The starting design is a 67-residue helical minibinder modelled against the ribosome maturation factor RimM.

Target: MANYFNIGKLAAAYGTDGEFVLRHSLGKKTALKDITAVFIEERKDSFMPYFIQKAKAKDAENTYLKLEGIDTREATRVLMQKGVYLEEADFKGLASSAAPLSLLGFKVEDKEAGLLGEIEEIIEMPQQVLAKVMFKEQEMLLPLNEQTLLKIDKKQQIVYLELPDGLLDIYLGK

Starting design: DILEQLEALEVEELSDEELERAVEYYAELYMQGLKGKPPSPKQIRIFRRFLRDYLRREQRRRRRRRQ

Predicted starting complex, target first:
């Protein structure tokens, strides 16, 4: 079955022709370029595809979004405040170029090790993104990518990771 | 509302072939309801996958309740 990744919600109607303001957690401007569909959870566990007619970046947390079939302000009401999801490939492409700096200060929780601390720095390199966390007075550089990233909870400000086996042992001198 | 139509369907009674025919039928019905340009092959594949996943999940759920 396909995996769906939440990127935000349809936070407001825009204009009179059925456009939305997508409030997203990506932390940088995006026009959702090369993405064919978003998925909206209209009912529990039902992720209905809606095809992007056009999208325009507004700022680091918002995108103007026009969906096929939603052509009036009245039609937007049924989708208002609903969560917006992407398929795995689209999410990973977008997240790898997203603004990880928005994660500064978030807590990091590893699936095995539990709470590791807060992100003090984001280091963006051409092929990887690292989150710096101080744990037990050790500086740890934790990879943020499709293999490690489980979930970002913006309300609780927590990043959930599954770190590679043995990574923590390397930092702790074991 | 296509989700209401799908919920009314007795998916637990469908064979694999019947389920695939239902996917094709509802995909065409949904696409006929869209205004604007004709759907691309990629859009059709995405919507068919959604329908198949939805109907298979609902079919498994209803068959378990019959046990």
């Amino acid at each position: 079955m396909a995996n769906y990744f939440n990127i935000g919600k349809l936070a407001a109607a825009y204009g009179t022709d059925g456009e939305f303001v997508l409030r997203h957690s990506l932390g940088k401007k995006t026009a959702l370029k090369d993405i064919t569909a978003v998925f909206i959870e209209e009912r529990k566990d039902s992720f209905m595809p809606y095809f992007i007619q056009k999208a325009k970046a507004k700022d680091a947390e918002n995108t103007y979004l026009k969906l096929e079939g939603i052509d009036t302000r009245e039609a937007t009401r049924v989708l208002m405040q609903k969560g917006v999801y992407l398929e795995e490939a689209d999410f990973k492409g977008l997240a790898s170029s997203a603004a990880p700096l928005s994660l500064l200060g978030f807590k990091v929780e590893d699936k095995e090790a539990g709470l590791l601390g807060e992100i003090e720095e984001i280091i963006e390199m051409p092929q990887q993104v690292l989150a710096k966390v101080m744990f037990k007075e050790q500086e740890m550089l934790l990879p943020l990518n499709e293999q490690t990233l489980l979930k970002i909870d913006k309300k609780q400000q927590i990043v959930y990771l599954e770190l590679p086996d043995g990574l923590l042992d390397i930092y702790l001198g074991k | 509302d296509i989700l209401e139509q799908l919920e009314a369907l007795e998916v637990e009674e469908l064979s694999d072939e019947e389920l695939e025919r239902a996917v094709e039928y509802y995909a065409e019905l949904y696409m006929q309801g869209l205004k604007g340009k004709p759907p691309s092959p990629k859009q059709i594949r995405i919507f068919r996958r959604f329908l198949r996943d939805y109907l298979r999940r609902e079919q498994r759920r209803r068959r378990r309740r019959r046990q």

The binder's third helix lies across a hydrophobic patch formed by target Phe39, Phe47, Met48, Pro49 and Phe51. Its second helix adds packing, and its first reaches target Arg43. All structures here are computed, so every effect on binding is a prediction, not a measurement.

Each design alters the parent, the best design so far. Residues belong to the binder unless marked as the target's.

## Positions 42 and 49

What does p.Lys42Gln + p.Arg49Trp do to the third helix?

Result: A large predicted loss. In the parent, Lys42 hydrogen-bonds to target Thr36 and Arg49 forms a salt bridge with target Glu87. The variant cannot be placed reliably. Losing these polar anchors may be why, but their roles cannot be separated.

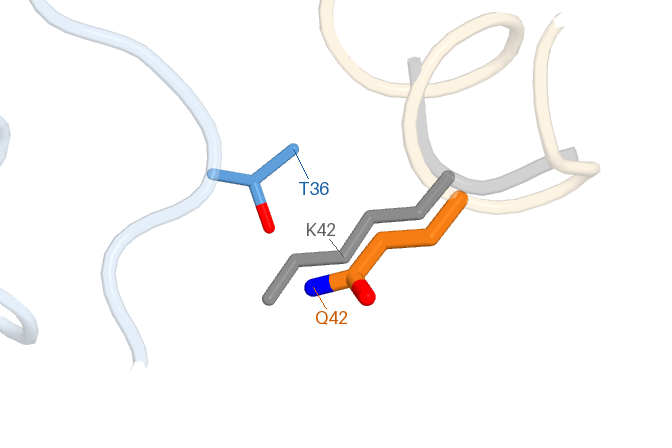
Close-up of p.Lys42Gln by target Thr36, with the old side chain gray, the new one orange and target residues blue. Throughout, dashed lines are the polar contacts of just the one model drawn; the text counts only contacts that most of the models share.

## Positions 30 and 46

How does p.Tyr30Phe + p.Ile46Tyr fare?

Result: The predicted effect is strongly negative. Tyr30 rests on target Met48, and Ile46 nestles among target Thr36, Ala37, Phe39, Pro49 and Phe51. No dependable pose emerges. Tyrosine may be too bulky there, though position 30 also loses its hydroxyl.

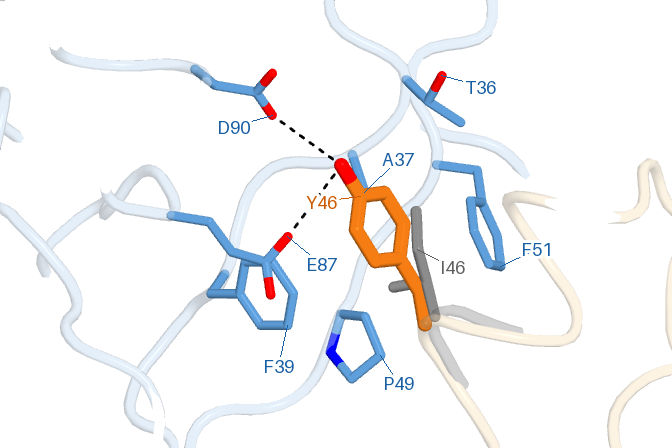
Position 46 with p.Ile46Tyr, among target Thr36, Phe39, Pro49 and Phe51.

## Positions 43 and 47

What follows from p.Gln43Lys + p.Phe47Leu?

Result: A predicted gain, and a new parent. Lys43 keeps glutamine's contact with target Phe51 and adds a salt bridge to target Glu68. Leu47 trades target Met48 and Pro49 for target Phe51. The charge pair is a plausible cause, but neither change is tested alone.

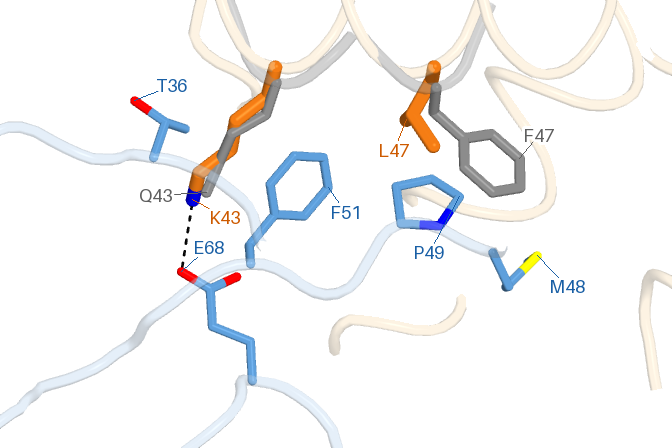
The changes p.Gln43Lys + p.Phe47Leu near target Met48, Pro49, Phe51 and Glu68.

## Positions 2 and 34

Does p.Ile2Phe + p.Leu34Glu help or hurt?

Result: This is a poorer predicted binder. Phe2 lies against target Met48, which isoleucine only grazes. However, loop residue Leu34, which covers target Phe51 and Glu68, becomes an acid beside that glutamate. Repulsion is a likely cost.

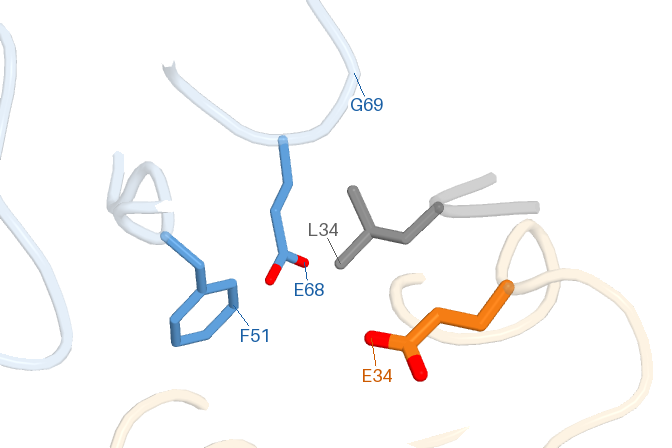
The change p.Leu34Glu beside target Phe51, Glu68 and Gly69.

## Positions 3 and 47

What happens with p.Leu3Met + p.Phe47 restored, that is, p.Leu47Phe?

Result: The pair is predicted to be damaging. Met3 gives up leucine's packing on target Arg43, and Phe47 returns from target Phe51 to target Met48 and Pro49. Tyr30 also loses a hydrogen bond to the target Pro49 backbone, and Leu34 leaves target Phe51. Neither change can be singled out.

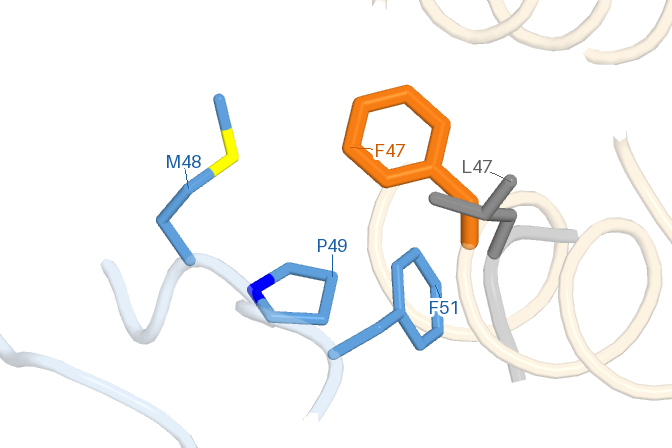
The change p.Leu47Phe with target Met48, Pro49 and Phe51.

## Positions 3, 4 and 31

How does p.Leu3Met + p.Glu4Asn + p.Met31Phe compare?

Result: The model finds it more likely to bind, and all three changes carry forward. Met3 again leaves target Arg43, and Asn4 loses glutamate's faint contact with it. On the second helix, Phe31 meets target Phe51, where methionine has no lasting contact in the parent. This aromatic pairing may outweigh the losses.

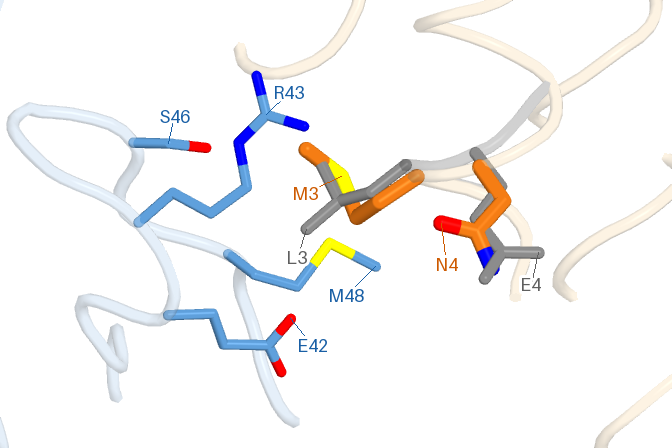
The changes p.Leu3Met + p.Glu4Asn near target Glu42, Arg43, Ser46 and Met48.

## Positions 42, 54 and 60

What about p.Lys42Ile + p.Tyr54Ser + p.Arg60Lys?

Result: The predicted effect is negative. Ile42 still touches target Thr36, but its hydrocarbon side chain cannot hydrogen-bond. Ser54 drops tyrosine's light contacts with target Arg43 and Ser46, while position 60 stays clear of the target. The missing hydrogen bond is one possible explanation.

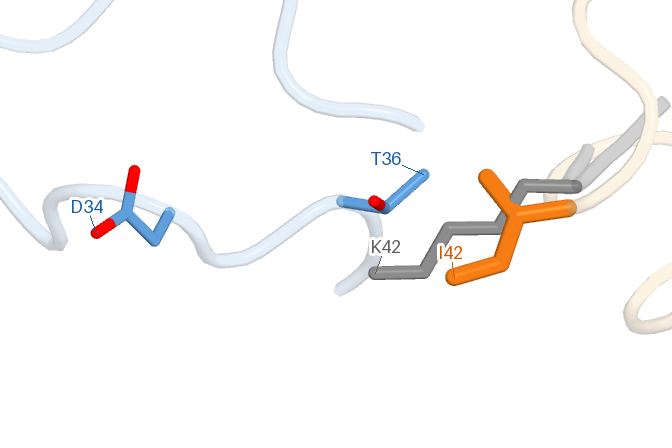
The change p.Lys42Ile beside target Asp34 and Thr36.

## Position 50

What does p.Phe50Leu do by itself?

Result: A large predicted loss. Phe50 spans target Phe47, Met48 and Pro49, whereas leucine meets target Phe39 and Pro49. The binder shifts, separating Phe31 from target Phe51 and breaking Lys42's hydrogen bond. The broad ring appears to seat the helix in a way that a smaller hydrophobic group cannot.

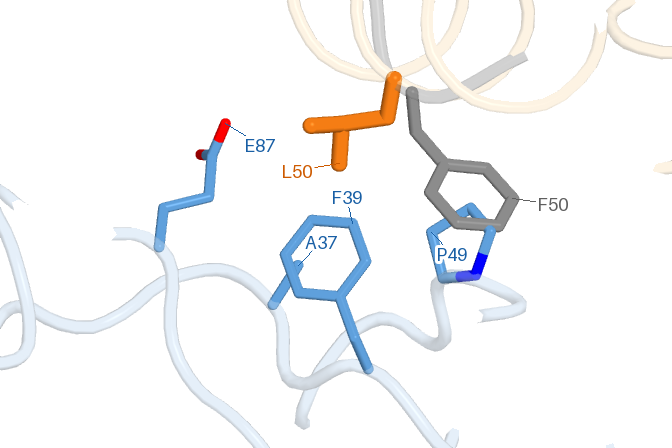
The change p.Phe50Leu near target Ala37, Phe39, Pro49 and Glu87, with the parent superimposed on the variant.

## Position 2

And p.Ile2Phe on its own?

Result: It is predicted to be advantageous and joins the parent. The larger side chain turns a glancing touch on target Met48 into packing, while Phe50, Tyr54 and Arg57 gain contacts with target Ser46. This points to Glu34 as the earlier liability, although the parent differed then.

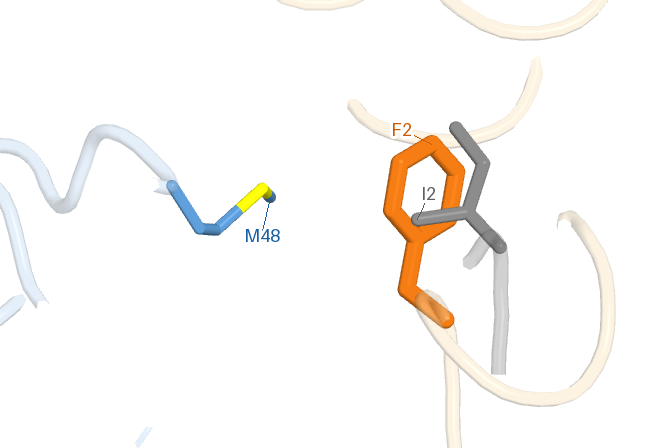
The change p.Ile2Phe next to target Met48.

## Positions 43 and 50

Where does p.Lys43Asn + p.Phe50Tyr lead?

Result: To a poorer predicted binder. Tyr50 keeps most of the ring's packing and hydrogen-bonds to target Ser46. Asn43 hydrogen-bonds to target Thr36 but forfeits the salt bridge to target Glu68. Met3 and Asn4 also lose contacts that they now make with target Arg43 in the parent. The new hydrogen bonds seem insufficient compensation.

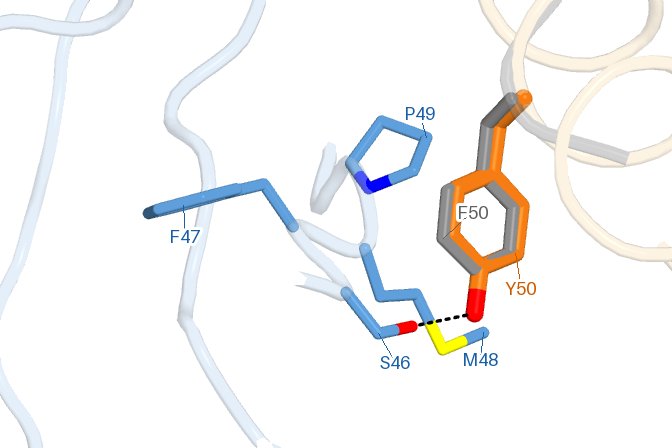
The change p.Phe50Tyr with target Ser46, Phe47, Met48 and Pro49.

## Position 43

What is the effect of p.Lys43Thr alone?

Result: The design is far less likely to bind, by the model. Threonine still touches target Phe51 but loses the packing on target Thr36 and the salt bridge to target Glu68. Lysine probably suits this site because its long chain packs while its charged tip reaches the acid.

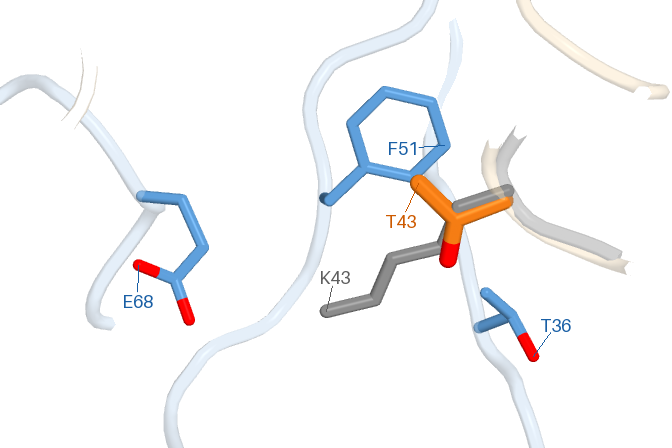
The change p.Lys43Thr among target Thr36, Phe51 and Glu68.

## Positions 47 and 57

How does p.Leu47Phe + p.Arg57Leu turn out?

Result: A predicted gain, so both are kept. Phe47 presses on target Met48, Pro49 and Phe51, which leucine now only brushes. Leu57 exchanges arginine's hydrogen bonds to target Ser46 and the Asp45 backbone for packing on that aspartate. Arg61 gains a salt bridge there, though Phe2 slips off target Met48. Phe47 appeared in an earlier predicted loss, so its value may depend on its surroundings.

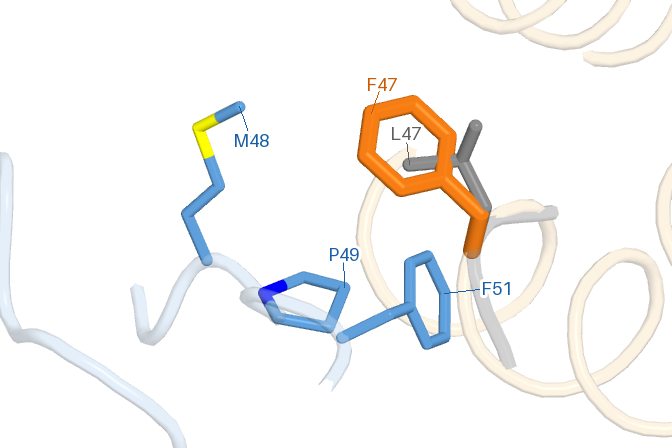
The change p.Leu47Phe against target Met48, Pro49 and Phe51.

## Aromatics at 43 and 47

What comes of p.Lys43Tyr + p.Phe47Trp?

Result: The pair is predicted to be severely damaging, and its placement is uncertain. Tyrosine cannot reproduce lysine's salt bridge with target Glu68, and tryptophan may crowd the surface that Phe47 covers at target Met48, Pro49 and Phe51. Either could contribute.

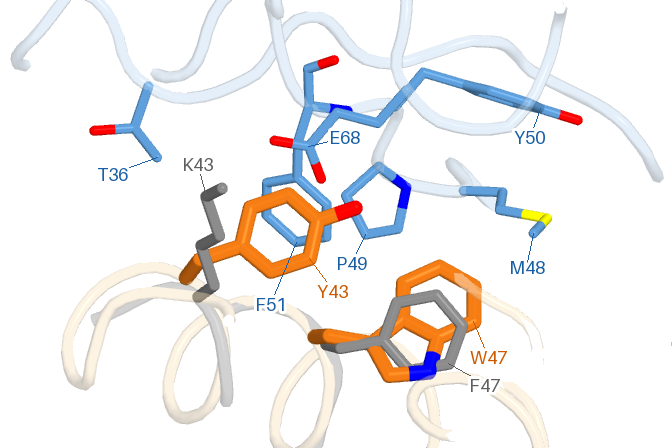
The changes p.Lys43Tyr + p.Phe47Trp near target Met48, Pro49, Phe51 and Glu68, with the variant overlaid on the parent's pose.

## Positions 5 and 33

What does the model make of p.Gln5Leu + p.Gly33Ser?

Result: Both together are predicted to be tolerated, with essentially no difference, and the parent stays. Neither helical position holds a contact with the target before or after, which probably explains the indifference.

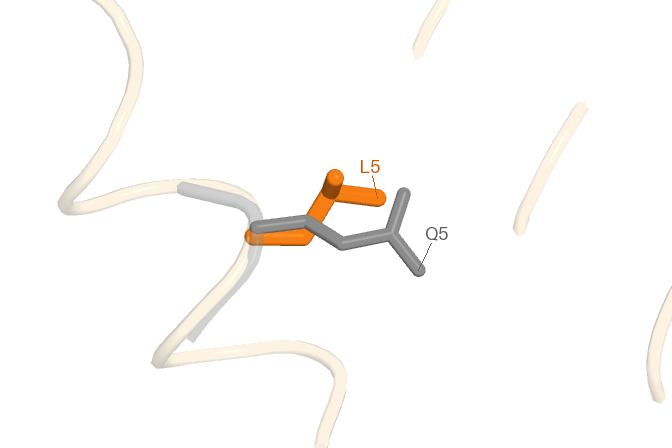
The change p.Gln5Leu, with no target residue near enough to draw.

## Positions 2, 3 and 49

How does p.Phe2Leu + p.Met3Gln + p.Arg49His perform?

Result: A predicted loss. Leu2 loses a faint touch on target Met48. Gln3 hydrogen-bonds to target Glu42 in place of methionine's packing on target Glu42, Arg43 and Met48. Histidine, shorter and mostly neutral, loses Arg49's salt bridge with target Glu87, and Arg61's bridge to target Asp45 also goes. The cost may be shared.

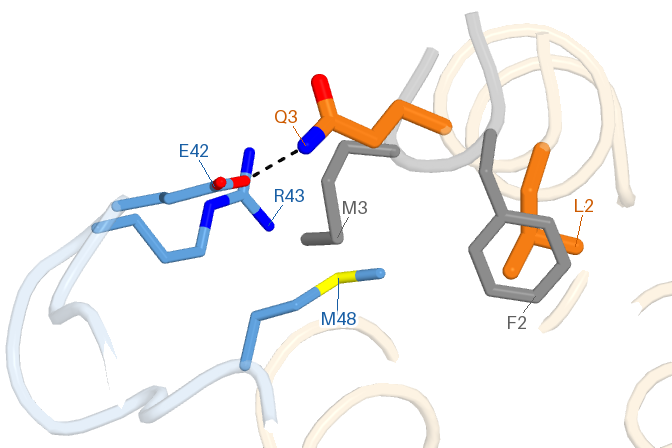
The changes p.Met3Gln + p.Phe2Leu near target Glu42, Arg43 and Met48.

## What RimM asks of a binder

The best design carries p.Ile2Phe + p.Leu3Met + p.Glu4Asn + p.Met31Phe + p.Gln43Lys + p.Arg57Leu, with Phe47 restored. It is a far better predicted binder than the start, with a confidently modelled interface.

Final design: DFMNQLEALEVEELSDEELERAVEYYAELYFQGLKGKPPSPKKIRIFRRFLRDYLRLEQRRRRRRRQ

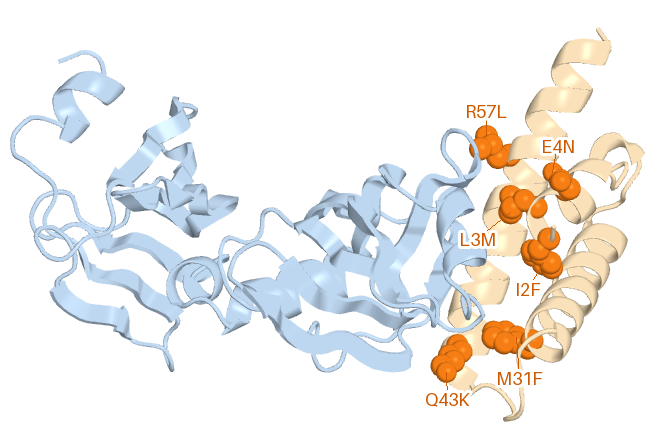
The whole final complex, with the target pale blue, the binder pale orange and side chains that differ from the start as orange spheres.

The predictions favor a hydrophobic center over target Met48, Pro49 and Phe51, built from Ile46, Phe47 and especially Phe50, and flanked by Tyr30 and Phe31. Around it they favor long basic side chains: Lys43 for target Glu68, Arg49 for target Glu87, Arg61 for target Asp45, and Lys42 as a hydrogen-bond donor to target Thr36. Met3, Asn4 and Glu7 engage target Arg43, and Phe2 helps when added, though its contact later fades.

The clearest things to avoid, by the model, are leucine at 50 and a short, neutral residue at 43. Evidence from combined changes also cautions against an acid at 34, bulkier rings at 46 and 47, and removing the positive charges at 42 and 49.